# Editing an antibody against a Trametes DRBM domain-containing protein

The target is a DRBM domain-containing protein from Trametes, possibly just one domain of it.

Target sequence: MPRYLVELNNYLQKQGQSSALGWTESQTGAGNNILWTMTCKLNGEVMGSATAHQKGAAKEEAARQTLVTLGLLAEGGSAQ

Starting antibody Fv, with heavy (HC) and light (LC) chains each numbered sequentially: VH: EVQLVQSGAEVKKPGASVKVSCKASGYIIILFWMYWVRQAPGQGLEWIGEILLGYDKINFNEKFKSRATLTVDTSTSTAYLELSSLRSEDTAVYYCARNGPADYWGQGTLVTVSS VL: DIQMTQSPSSLSASVGDRVTITCKASQNINKYLAWFQQKPGKAPKGLIRSASTLQSGVPSRFSGSGSGTDFTLTISSLQPEDFATYYCQQTYSFPWTFGQGTKVEIK

Structure prediction before any mutation:
Amino acid sequence: MPRYLVELNNYLQKQGQSSALGWTESQTGAGNNILWTMTCKLNGEVMGSATAHQKGAAKEEAARQTLVTLGLLAEGGSAQ
Amino acid sequence: EVQLVQSGAEVKKPGASVKVSCKASGYIIILFWMYWVRQAPGQGLEWIGEILLGYDKINFNEKFKSRATLTVDTSTSTAYLELSSLRSEDTAVYYCARNGPADYWGQGTLVTVSS
Amino acid sequence: DIQMTQSPSSLSASVGDRVTITCKASQNINKYLAWFQQKPGKAPKGLIRSASTLQSGVPSRFSGSGSGTDFTLTISSLQPEDFATYYCQQTYSFPWTFGQGTKVEIK
């Protein structure tokens, strides 16, 4: 289950700020060796960025980093 | 570009209140923690408290909790610190700051409390 | 309250020197330690969070290390713009307390 992305979306939706959320994606490699980099932005400010073999996994980790950057999640994955 | 611009210097008598403003631009104020720190002349830094309006959370240094009020006005993108029952030891520069991927601070507001 | 004690309280150094500042917490704060730089008449500037994570735009000559109770800020090659007062801050438990500061001066 995409825990962190759901939590980030819920937070933004509660504040009427869903439109502030932006994503950029890039990839490197070819064939079975593609790596996806997903970068989360709020109003154009980079909040988190992660690379993984699957786009969804990269997006989930970038969302986790974004929650940490916002102070909604402690580093290491525990809420504070 | 993210900016925090604070209100001007204030001179107050003991027992009065002061309300310091911190106008944010370049980001969405409701989404980020805003914290307040003060620095007495020639002294170090003291954390007062912090507010995240988006989660309805306010945390205070217990030392200030009975006298301090933190608010955010989203329509003007402005955070406020109000400190009541002022004493001479409250004389300090008061700073607002946003925590995030980069650290942004207001320019500071000198509050002088003298009889 | 968690007390943060910095050492030294001041030091004199030359451009190019390696400078080390320490910060000791009165109890275990894991890695929840930040470092700030402040120049006279200016607001503080965040350098490092979570003991060792460099803030965006901070030169790579700054580094932080430590966990638990003992933490270090290192400036690998001191530059003219680095003469300032440095503060540590714990963000483990309320209230977020600062060290008393370390003034780095020109020798």
């Amino acid at each position: 289950m995409p825990r962190y992305l759901v939590e980030l979306n819920n937070y933004l939706q509660k504040q009427g700020q869903s439109s502030a959320l932006g994503w950029t994606e890039s990839q490197t490699g070819a064939g079975n060796n593609i790596l996806w980099t997903m970068t989360c932005k709020l109003n154009g400010e980079v909040m988190g960025s992660a690379t993984a073999h699957q786009k969804g996994a990269a997006k989930e980790e970038a969302a986790r980093q974004t929650l940490v950057t916002l102070g909604l999640l402690a580093e290491g994955g525990s809420a504070q | 570009e993210v900016q925090l611009v604070q209100s001007g210097a204030e001179v107050k008598k003991p027992g009065a209140s002061v309300k310091v403003s911190c106008k944010a631009s370049g980001y969405i104020i409701i989404l980020f923690w805003m914290y307040w720190v003060r620095q007495a002349p020639g002294q170090g830094l003291e954390w007062i408290g912090e507010i995240l309006l988006g989660y309805d959370k306010i945390n205070f240094n217990e030392k200030f909790k009975s006298r301090a009020t933190l608010t955010v006005d989203t329509s003007t993108s402005t955070a406020y610190l109000e400190l009541s029952s002022l004493r001479s030891e409250d004389t300090a520069v008061y700073y607002c700051a946003r925590n995030g991927p980069a650290d942004y601070w207001g320019q500071g507001t000198l509050v002088t409390v003298s009889s | 309250d968690i007390q943060m004690t910095q050492s030294p309280s001041s030091l004199s150094a030359s451009v190019g020197d390696r400078v080390t500042i320490t910060c000791k917490a009165s109890q275990n704060i894991n890695k929840y330690l930040a470092w700030f730089q402040q120049k006279p008449g200016k607001a503080p500037k965040g350098l490092i969070r979570s003991a060792s994570t460099l803030q965006s735009g901070v030169p790579s000559r700054f580094s932080g290390s430590g966990s638990g109770t003992d933490f270090t800020l290192t400036i690998s090659s001191l530059q003219p713009e680095d003469f300032a007062t440095y503060y540590c801050q714990q963000t483990y438990s309320f209230p977020w307390t600062f060290g008393q500061g370390t003034k780095v001066e020109i020798k």

All structures and binding outcomes here come from prediction, not measurement.

## Round 1: HC L52D, D56Y and P101A

HC P101, in CDR-H3, rests against target E45, M47 and T69. In CDR-H2, L52 grazes target Y11 and L72, while D56 has no lasting contact.

The variant is flagged as probably far looser than the starting antibody, which remains the working design. It has no reliable modelled placement. Alanine may cover less surface than the proline ring, but any of the three edits could be responsible.

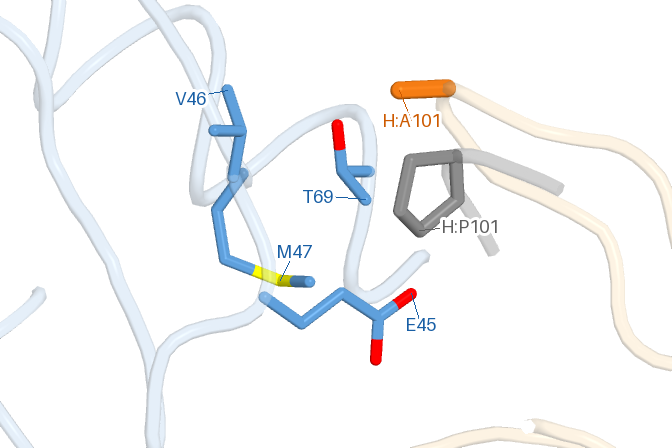
HC P101A, with the old side chain in gray, the new one in orange, and target E45, V46, M47 and T69 in blue. Each close-up shows one of several predicted models, with close polar atoms joined by dashes; the text goes by what most predictions agree on, which may be fewer bonds.

## Round 2: HC L31F with LC Y32E and S50D

HC L31, in CDR-H1, nestles among target Y11, L12, Q15 and Q17, and its backbone hydrogen-bonds to Y11. LC Y32 skims target A74 and E75, and LC S50 hydrogen-bonds to E75.

Computed binding is much weaker, and the complex is too uncertain to read. Two new acids near target E75 could repel it, and phenylalanine could crowd the leucine's site.

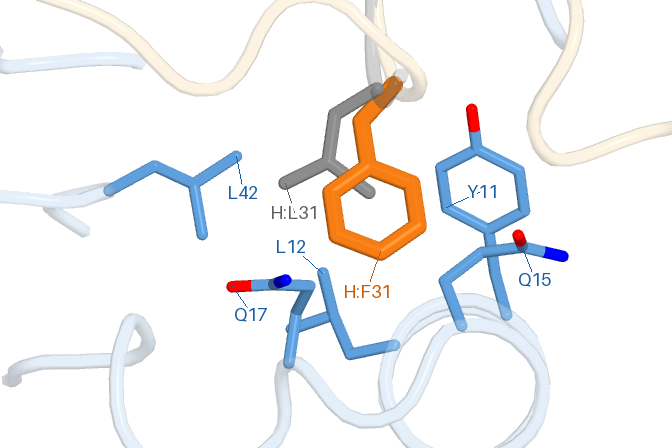
HC L31F laid onto the earlier pose, beside target Y11, L12, Q15 and Q17.

## Round 3: HC L31I and Y55L with LC R49H

Along with HC L31, this round changes HC Y55, a CDR-H2 residue lying against target Y11 and L72, and framework residue LC R49, which forms a salt bridge with target E75.

Predicted binding worsens sharply, with no dependable pose. Isoleucine branches closer to the backbone than leucine, and histidine is shorter than arginine and mostly neutral. Either difference might matter, though neither is tested alone.

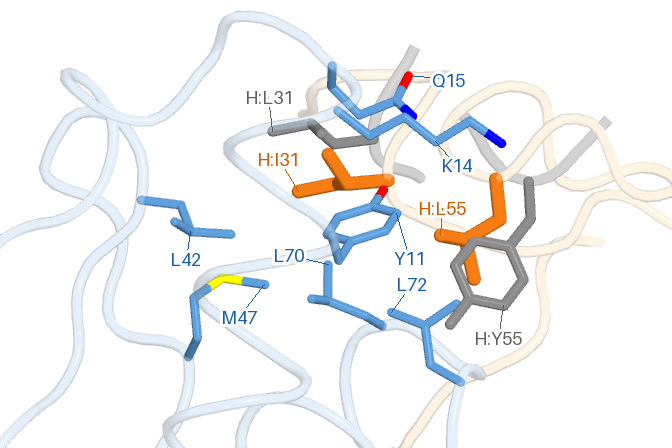
HC L31I and Y55L near target Y11, Q15, L70 and L72.

## Round 4: HC F32P, Y55G and Y104P

HC F32, in CDR-H1, sits against target M47 and L70. HC Y55 meets target Y11 and L72, and CDR-H3's Y104 brushes target E45.

This variant loses much of its predicted affinity and finds no convincing position. Three aromatic rings disappear together, and the prolines and glycine may also reshape the loops.

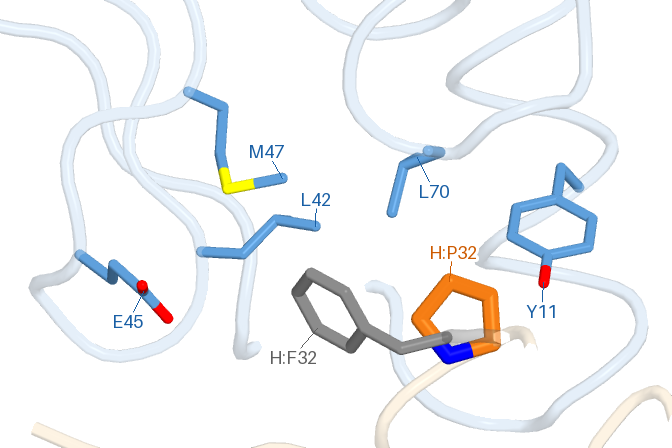
HC F32P superimposed on the earlier pose, near target E45, M47 and L70.

## Round 5: HC L31W

This lone edit replaces the leucine tucked among target Y11, L12, Q15 and Q17 with tryptophan.

The prediction is far looser binding than the working design, without a trustworthy pose. Here the loss belongs to one position. The leucine probably fits closely against the target's helix, in a space that cannot accommodate tryptophan's broad, rigid rings.

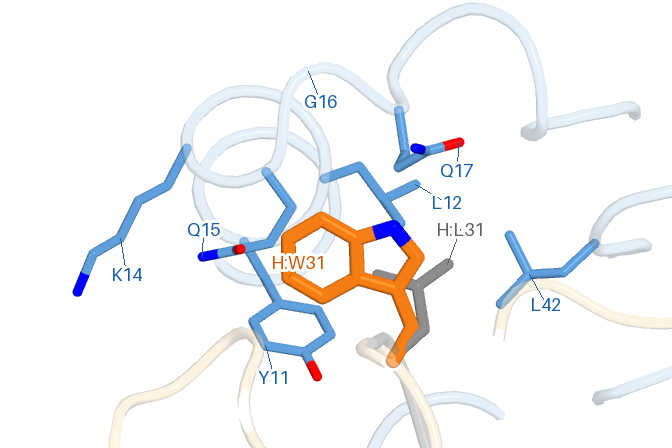
HC L31W placed on the earlier pose, among target Y11, L12, Q15 and Q17.

## Round 6: HC I28V, Y55N and Y104S

HC I28, in CDR-H1, touches target Q17 and N43. The two tyrosines supply HC Y55's contact with target Y11 and L72 and HC Y104's faint one with E45.

Binding is computed to be much weaker, and the arrangement is unresolved. All three side chains shrink, so lost contact surface is a plausible cause.

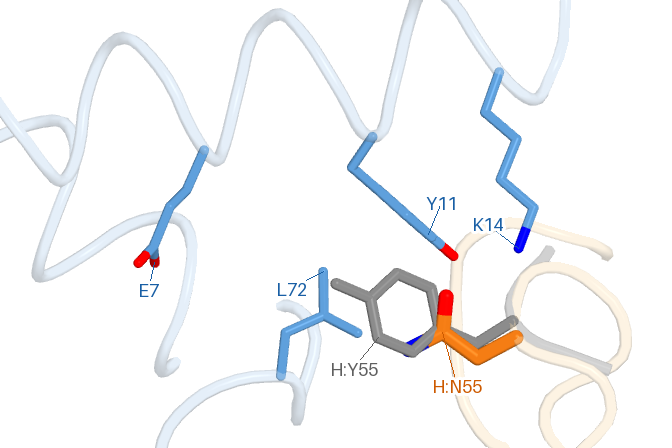
HC Y55N beside target E7, Y11, K14 and L72.

## Round 7: HC Y27Q, F32R and G100P

HC F32 covers target M47 and L70. CDR-H1's Y27 makes no consistent target contact, and CDR-H3's G100 only just reaches target T69.

Modelled binding falls steeply, leaving no clear pose. Arginine brings charge to a greasy patch, while proline restricts a backbone that glycine left flexible. Either could be costly.

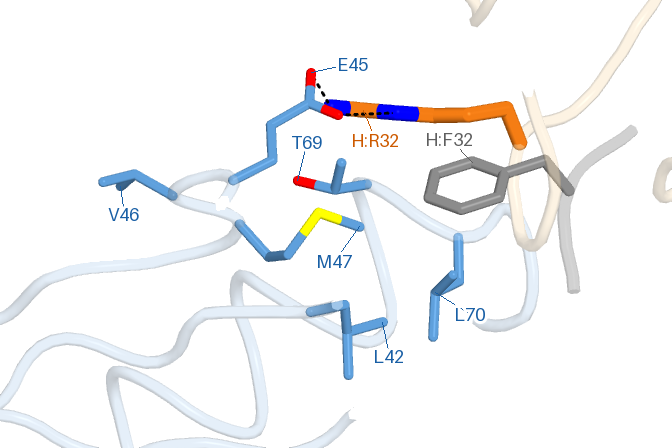
HC F32R near target E45, M47, T69 and L70.

## Round 8: HC I30L, L31F and R98F

In CDR-H1, I30 leans on target Q15, next to HC L31's site around target Y11. At the base of CDR-H3, R98 forms a salt bridge with target E45.

The variant's expected affinity is far lower, and its placement is uncertain. Phenylalanine cannot pair with an acid as arginine does, and a ring at HC 31 again risks crowding.

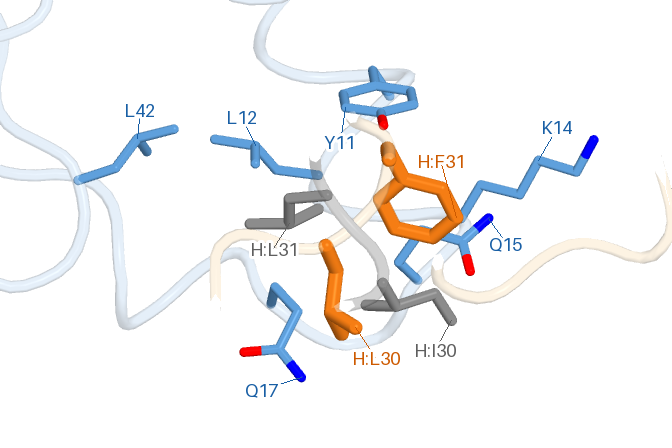
HC L31F and I30L overlaid on the earlier pose, by target Y11, L12, Q15 and Q17.

## Round 9: HC L31F, R98K and P101I

These edits change HC L31's contact with the target's Y11 helix, HC R98's salt bridge to target E45, and HC P101's contact with target E45, M47 and T69.

The set is flagged as probably much looser, with no credible pose. Keeping a positive charge at HC 98 is not enough in this combination, although lysine itself may be harmless.

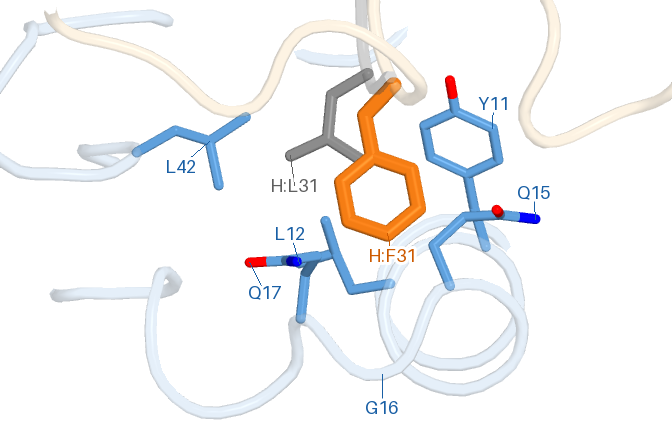
HC L31F set onto the earlier pose, next to target Y11, L12, Q15 and Q17.

## Round 10: HC L31F, W33S and P101Y

HC L31 and P101 change again, now with CDR-H1's W33, which lies against target G71 and hydrogen-bonds to its backbone.

Computed binding is far weaker, and no pose is well supported. Serine probably cannot match tryptophan's reach, and the new rings may be too bulky. Every variant containing HC L31F has fared badly, but always with other edits present.

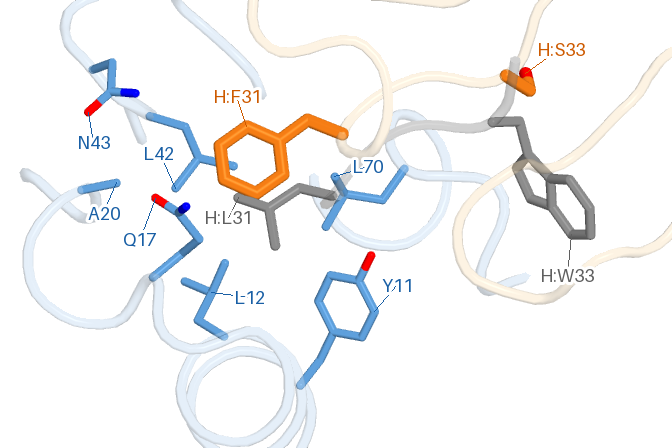
HC L31F and W33S with target Y11, L12, Q17 and L70.

## Round 11: HC Y55K

The CDR-H2 tyrosine resting against target Y11 and L72 becomes lysine.

Predicted binding improves, and this variant becomes the working design. HC K55 touches the same residues, so the contacts alone do not explain the gain. Its long carbon stem may stand in for the ring while the charged tip stays in water. The earlier leucine, glycine and asparagine here all came with other edits, so their own effects are unknown.

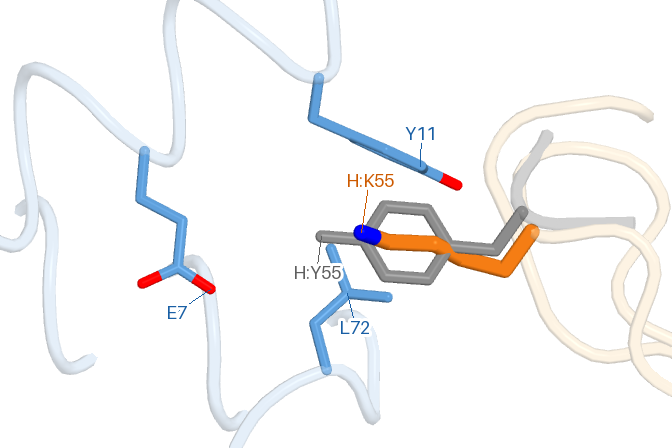
HC Y55K alongside target E7, Y11 and L72.

## Round 12: HC N99R with LC K31H and S50K

HC N99, in CDR-H3, has no stable target contact. In the current working design, LC K31 in CDR-L1 and LC S50 in CDR-L2 each only graze target E75.

The variant gains predicted affinity, and all three edits join HC Y55K in the working design. LC K50 now lies along target E75 and forms a salt bridge with it. LC H31 still skims E75, and HC R99 lightly touches target T69. The new charge pair is the likeliest explanation, though no variant isolates it.

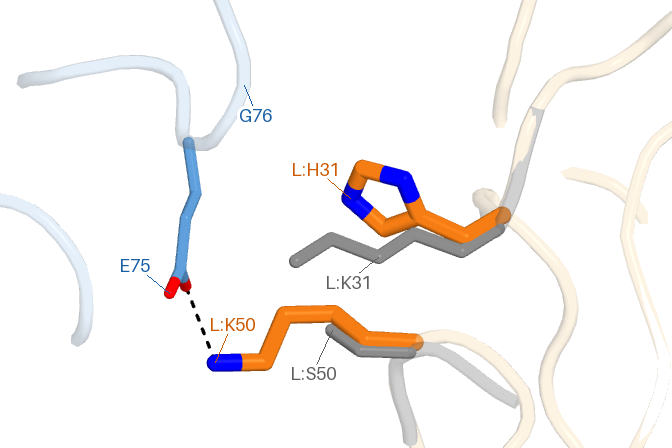
LC S50K and K31H near target E75 and G76.

## Round 13: HC W33M, G54H and G100N

HC W33 holds target G71 through packing and a hydrogen bond. The backbone of CDR-H2's G54 hydrogen-bonds to target Q15, and HC G100 brushes target T69.

The prediction is much looser binding than the working design. HC M33 loses steady contact, H54 touches target Q15 without the hydrogen bond, and N100 still brushes T69.

The pose also shifts: HC I28 leaves target N43, HC I30 leaves Q15, and HC L31 loses its bond to Y11. Removing tryptophan and adding bulk at the glycines may together unseat CDR-H1.

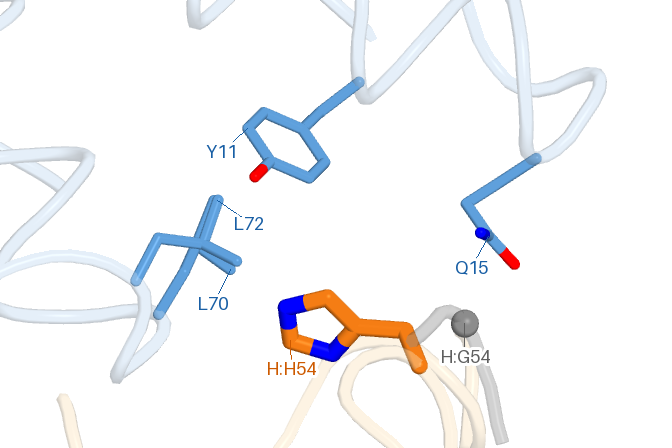
HC G54H among target Y11, Q15, L70 and L72.

## Round 14: HC F32L and Y104Q with LC W96T

HC F32 presses against target M47 and L70, and HC Y104 skims target E45. LC W96, in CDR-L3, has no regular target contact.

Computed binding drops far below the working design's, with no reliable pose. Leucine stays hydrophobic but may fill the patch less well. Losing LC W96 could also disturb how the antibody's two chains fit together.

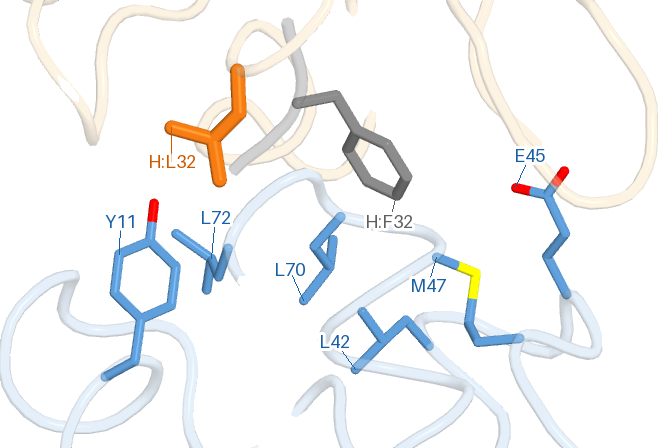
HC F32L near target Y11, M47, L70 and L72.

## Round 15: HC L52R and G100R with LC K50R

HC L52 lightly touches target Y11 and L72, HC G100 grazes target T69, and LC K50 makes the salt bridge with target E75.

Predicted binding worsens greatly, despite new contacts. HC R52 hydrogen-bonds to the backbone of target L70 and G71 and touches L72. HC R100 bonds to target V68's backbone, and LC W96 reaches target Q80.

However, LC R50 trades the salt bridge for a bond to E75's backbone, and HC W33 loses G71 altogether. HC R52 may be displacing the tryptophan, and the gains apparently do not cover the losses.

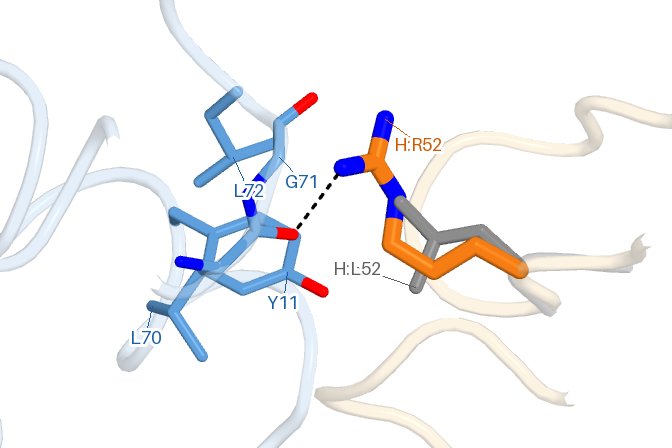
HC L52R beside target Y11, L70, G71 and L72.

## Round 16: HC I30Y

The CDR-H1 isoleucine leaning on target Q15 becomes tyrosine.

The variant loses predicted affinity and is set aside. HC Y30 contacts target Q15 and Q17, hydrogen-bonding to the backbone of Q15 and to Q17, but HC I28 loses target N43. The larger ring may nudge the loop out of place, and exposed hydrogen bonds often add little because they replace bonds to water.

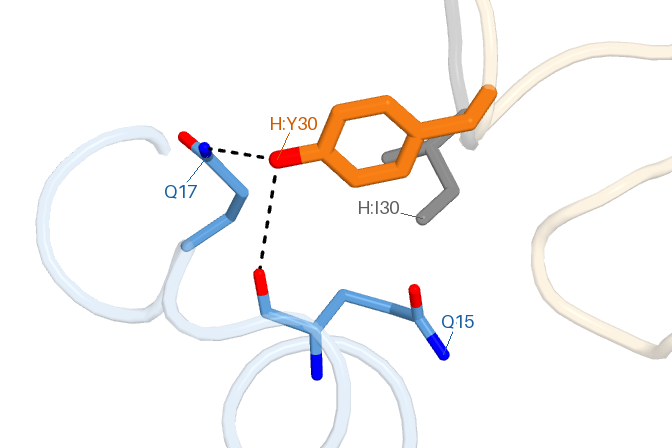
HC I30Y with target Q15 and Q17.

## Round 17: HC I30V

The same isoleucine against target Q15 is shortened to valine.

Predicted binding is about the same, and the working design keeps isoleucine. HC V30 still touches Q15, suggesting that a compact branched side chain is enough here.

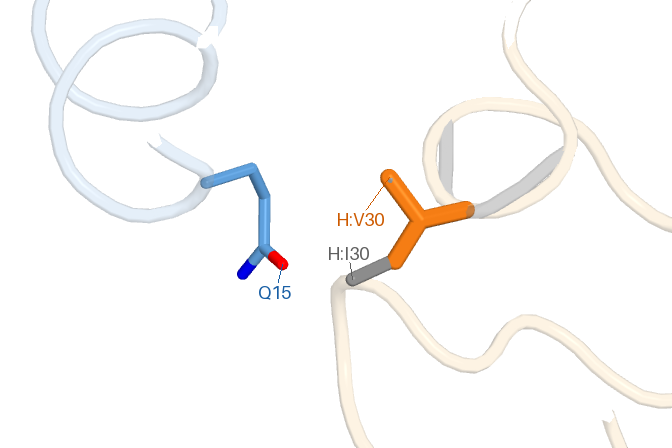
HC I30V next to target Q15.

## Round 18: HC I28V, L52G and G54H

HC I28 touches target Q17 and N43, HC L52 skims target Y11 and L72, and HC G54's backbone hydrogen-bonds to target Q15.

Computed binding is far weaker. HC V28 keeps only Q17, and G52 has no lasting contact. H54 gives up the Q15 bond, instead touching target Y11 and L72 and bonding to L70's backbone, while HC K55 loses Y11. The histidine may intrude on the lysine's space. Both variants containing HC G54H lose the Q15 bond, though neither tests that edit alone.

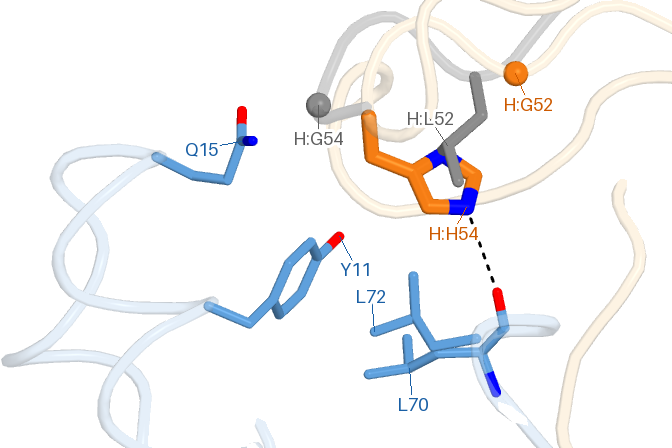
HC G54H and L52G near target Y11, Q15, L70 and L72.

## The resulting design

The best design overall comes from round 12 and carries HC Y55K, HC N99R, LC K31H and LC S50K. It is predicted to bind far better than the starting antibody, with a confidently modelled interface.

Final sequence: VH: EVQLVQSGAEVKKPGASVKVSCKASGYIIILFWMYWVRQAPGQGLEWIGEILLGKDKINFNEKFKSRATLTVDTSTSTAYLELSSLRSEDTAVYYCARRGPADYWGQGTLVTVSS VL: DIQMTQSPSSLSASVGDRVTITCKASQNINHYLAWFQQKPGKAPKGLIRKASTLQSGVPSRFSGSGSGTDFTLTISSLQPEDFATYYCQQTYSFPWTFGQGTKVEIK

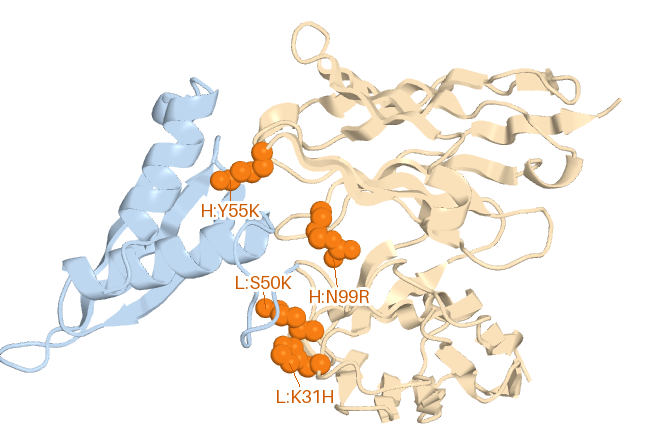
The whole final complex, with the target in pale blue, the binder in pale orange, and side chains that differ from the start as orange spheres.

## What this target wants

The predictions favor a hydrophobic CDR-H1 left much as it began. That means leucine at HC 31 against target Y11, L12, Q15 and Q17, phenylalanine at HC 32 over M47 and L70, and tryptophan at HC 33 bonding to G71. Isoleucine at HC 28 reaches target Q17 and N43, and either isoleucine or valine at HC 30 suits Q15.

Around this core, they favor glycine at HC 54 for its backbone bond to target Q15, lysine at HC 55 against Y11 and L72, and proline at HC 101 against E45, M47 and T69. Positive side chains meet the target's acids, with HC R98 paired to E45 and LC K50 to E75. Only the preferences at HC 30, 31 and 55 rest on single edits; the others are inferred from contacts and combined changes.

The predictions most clearly disfavor tryptophan at HC 31 and, less strongly, tyrosine at HC 30. They also suggest avoiding acids near target E75, bulk at HC 54, and new hydrogen bonds that come at the expense of CDR-H1's existing contacts.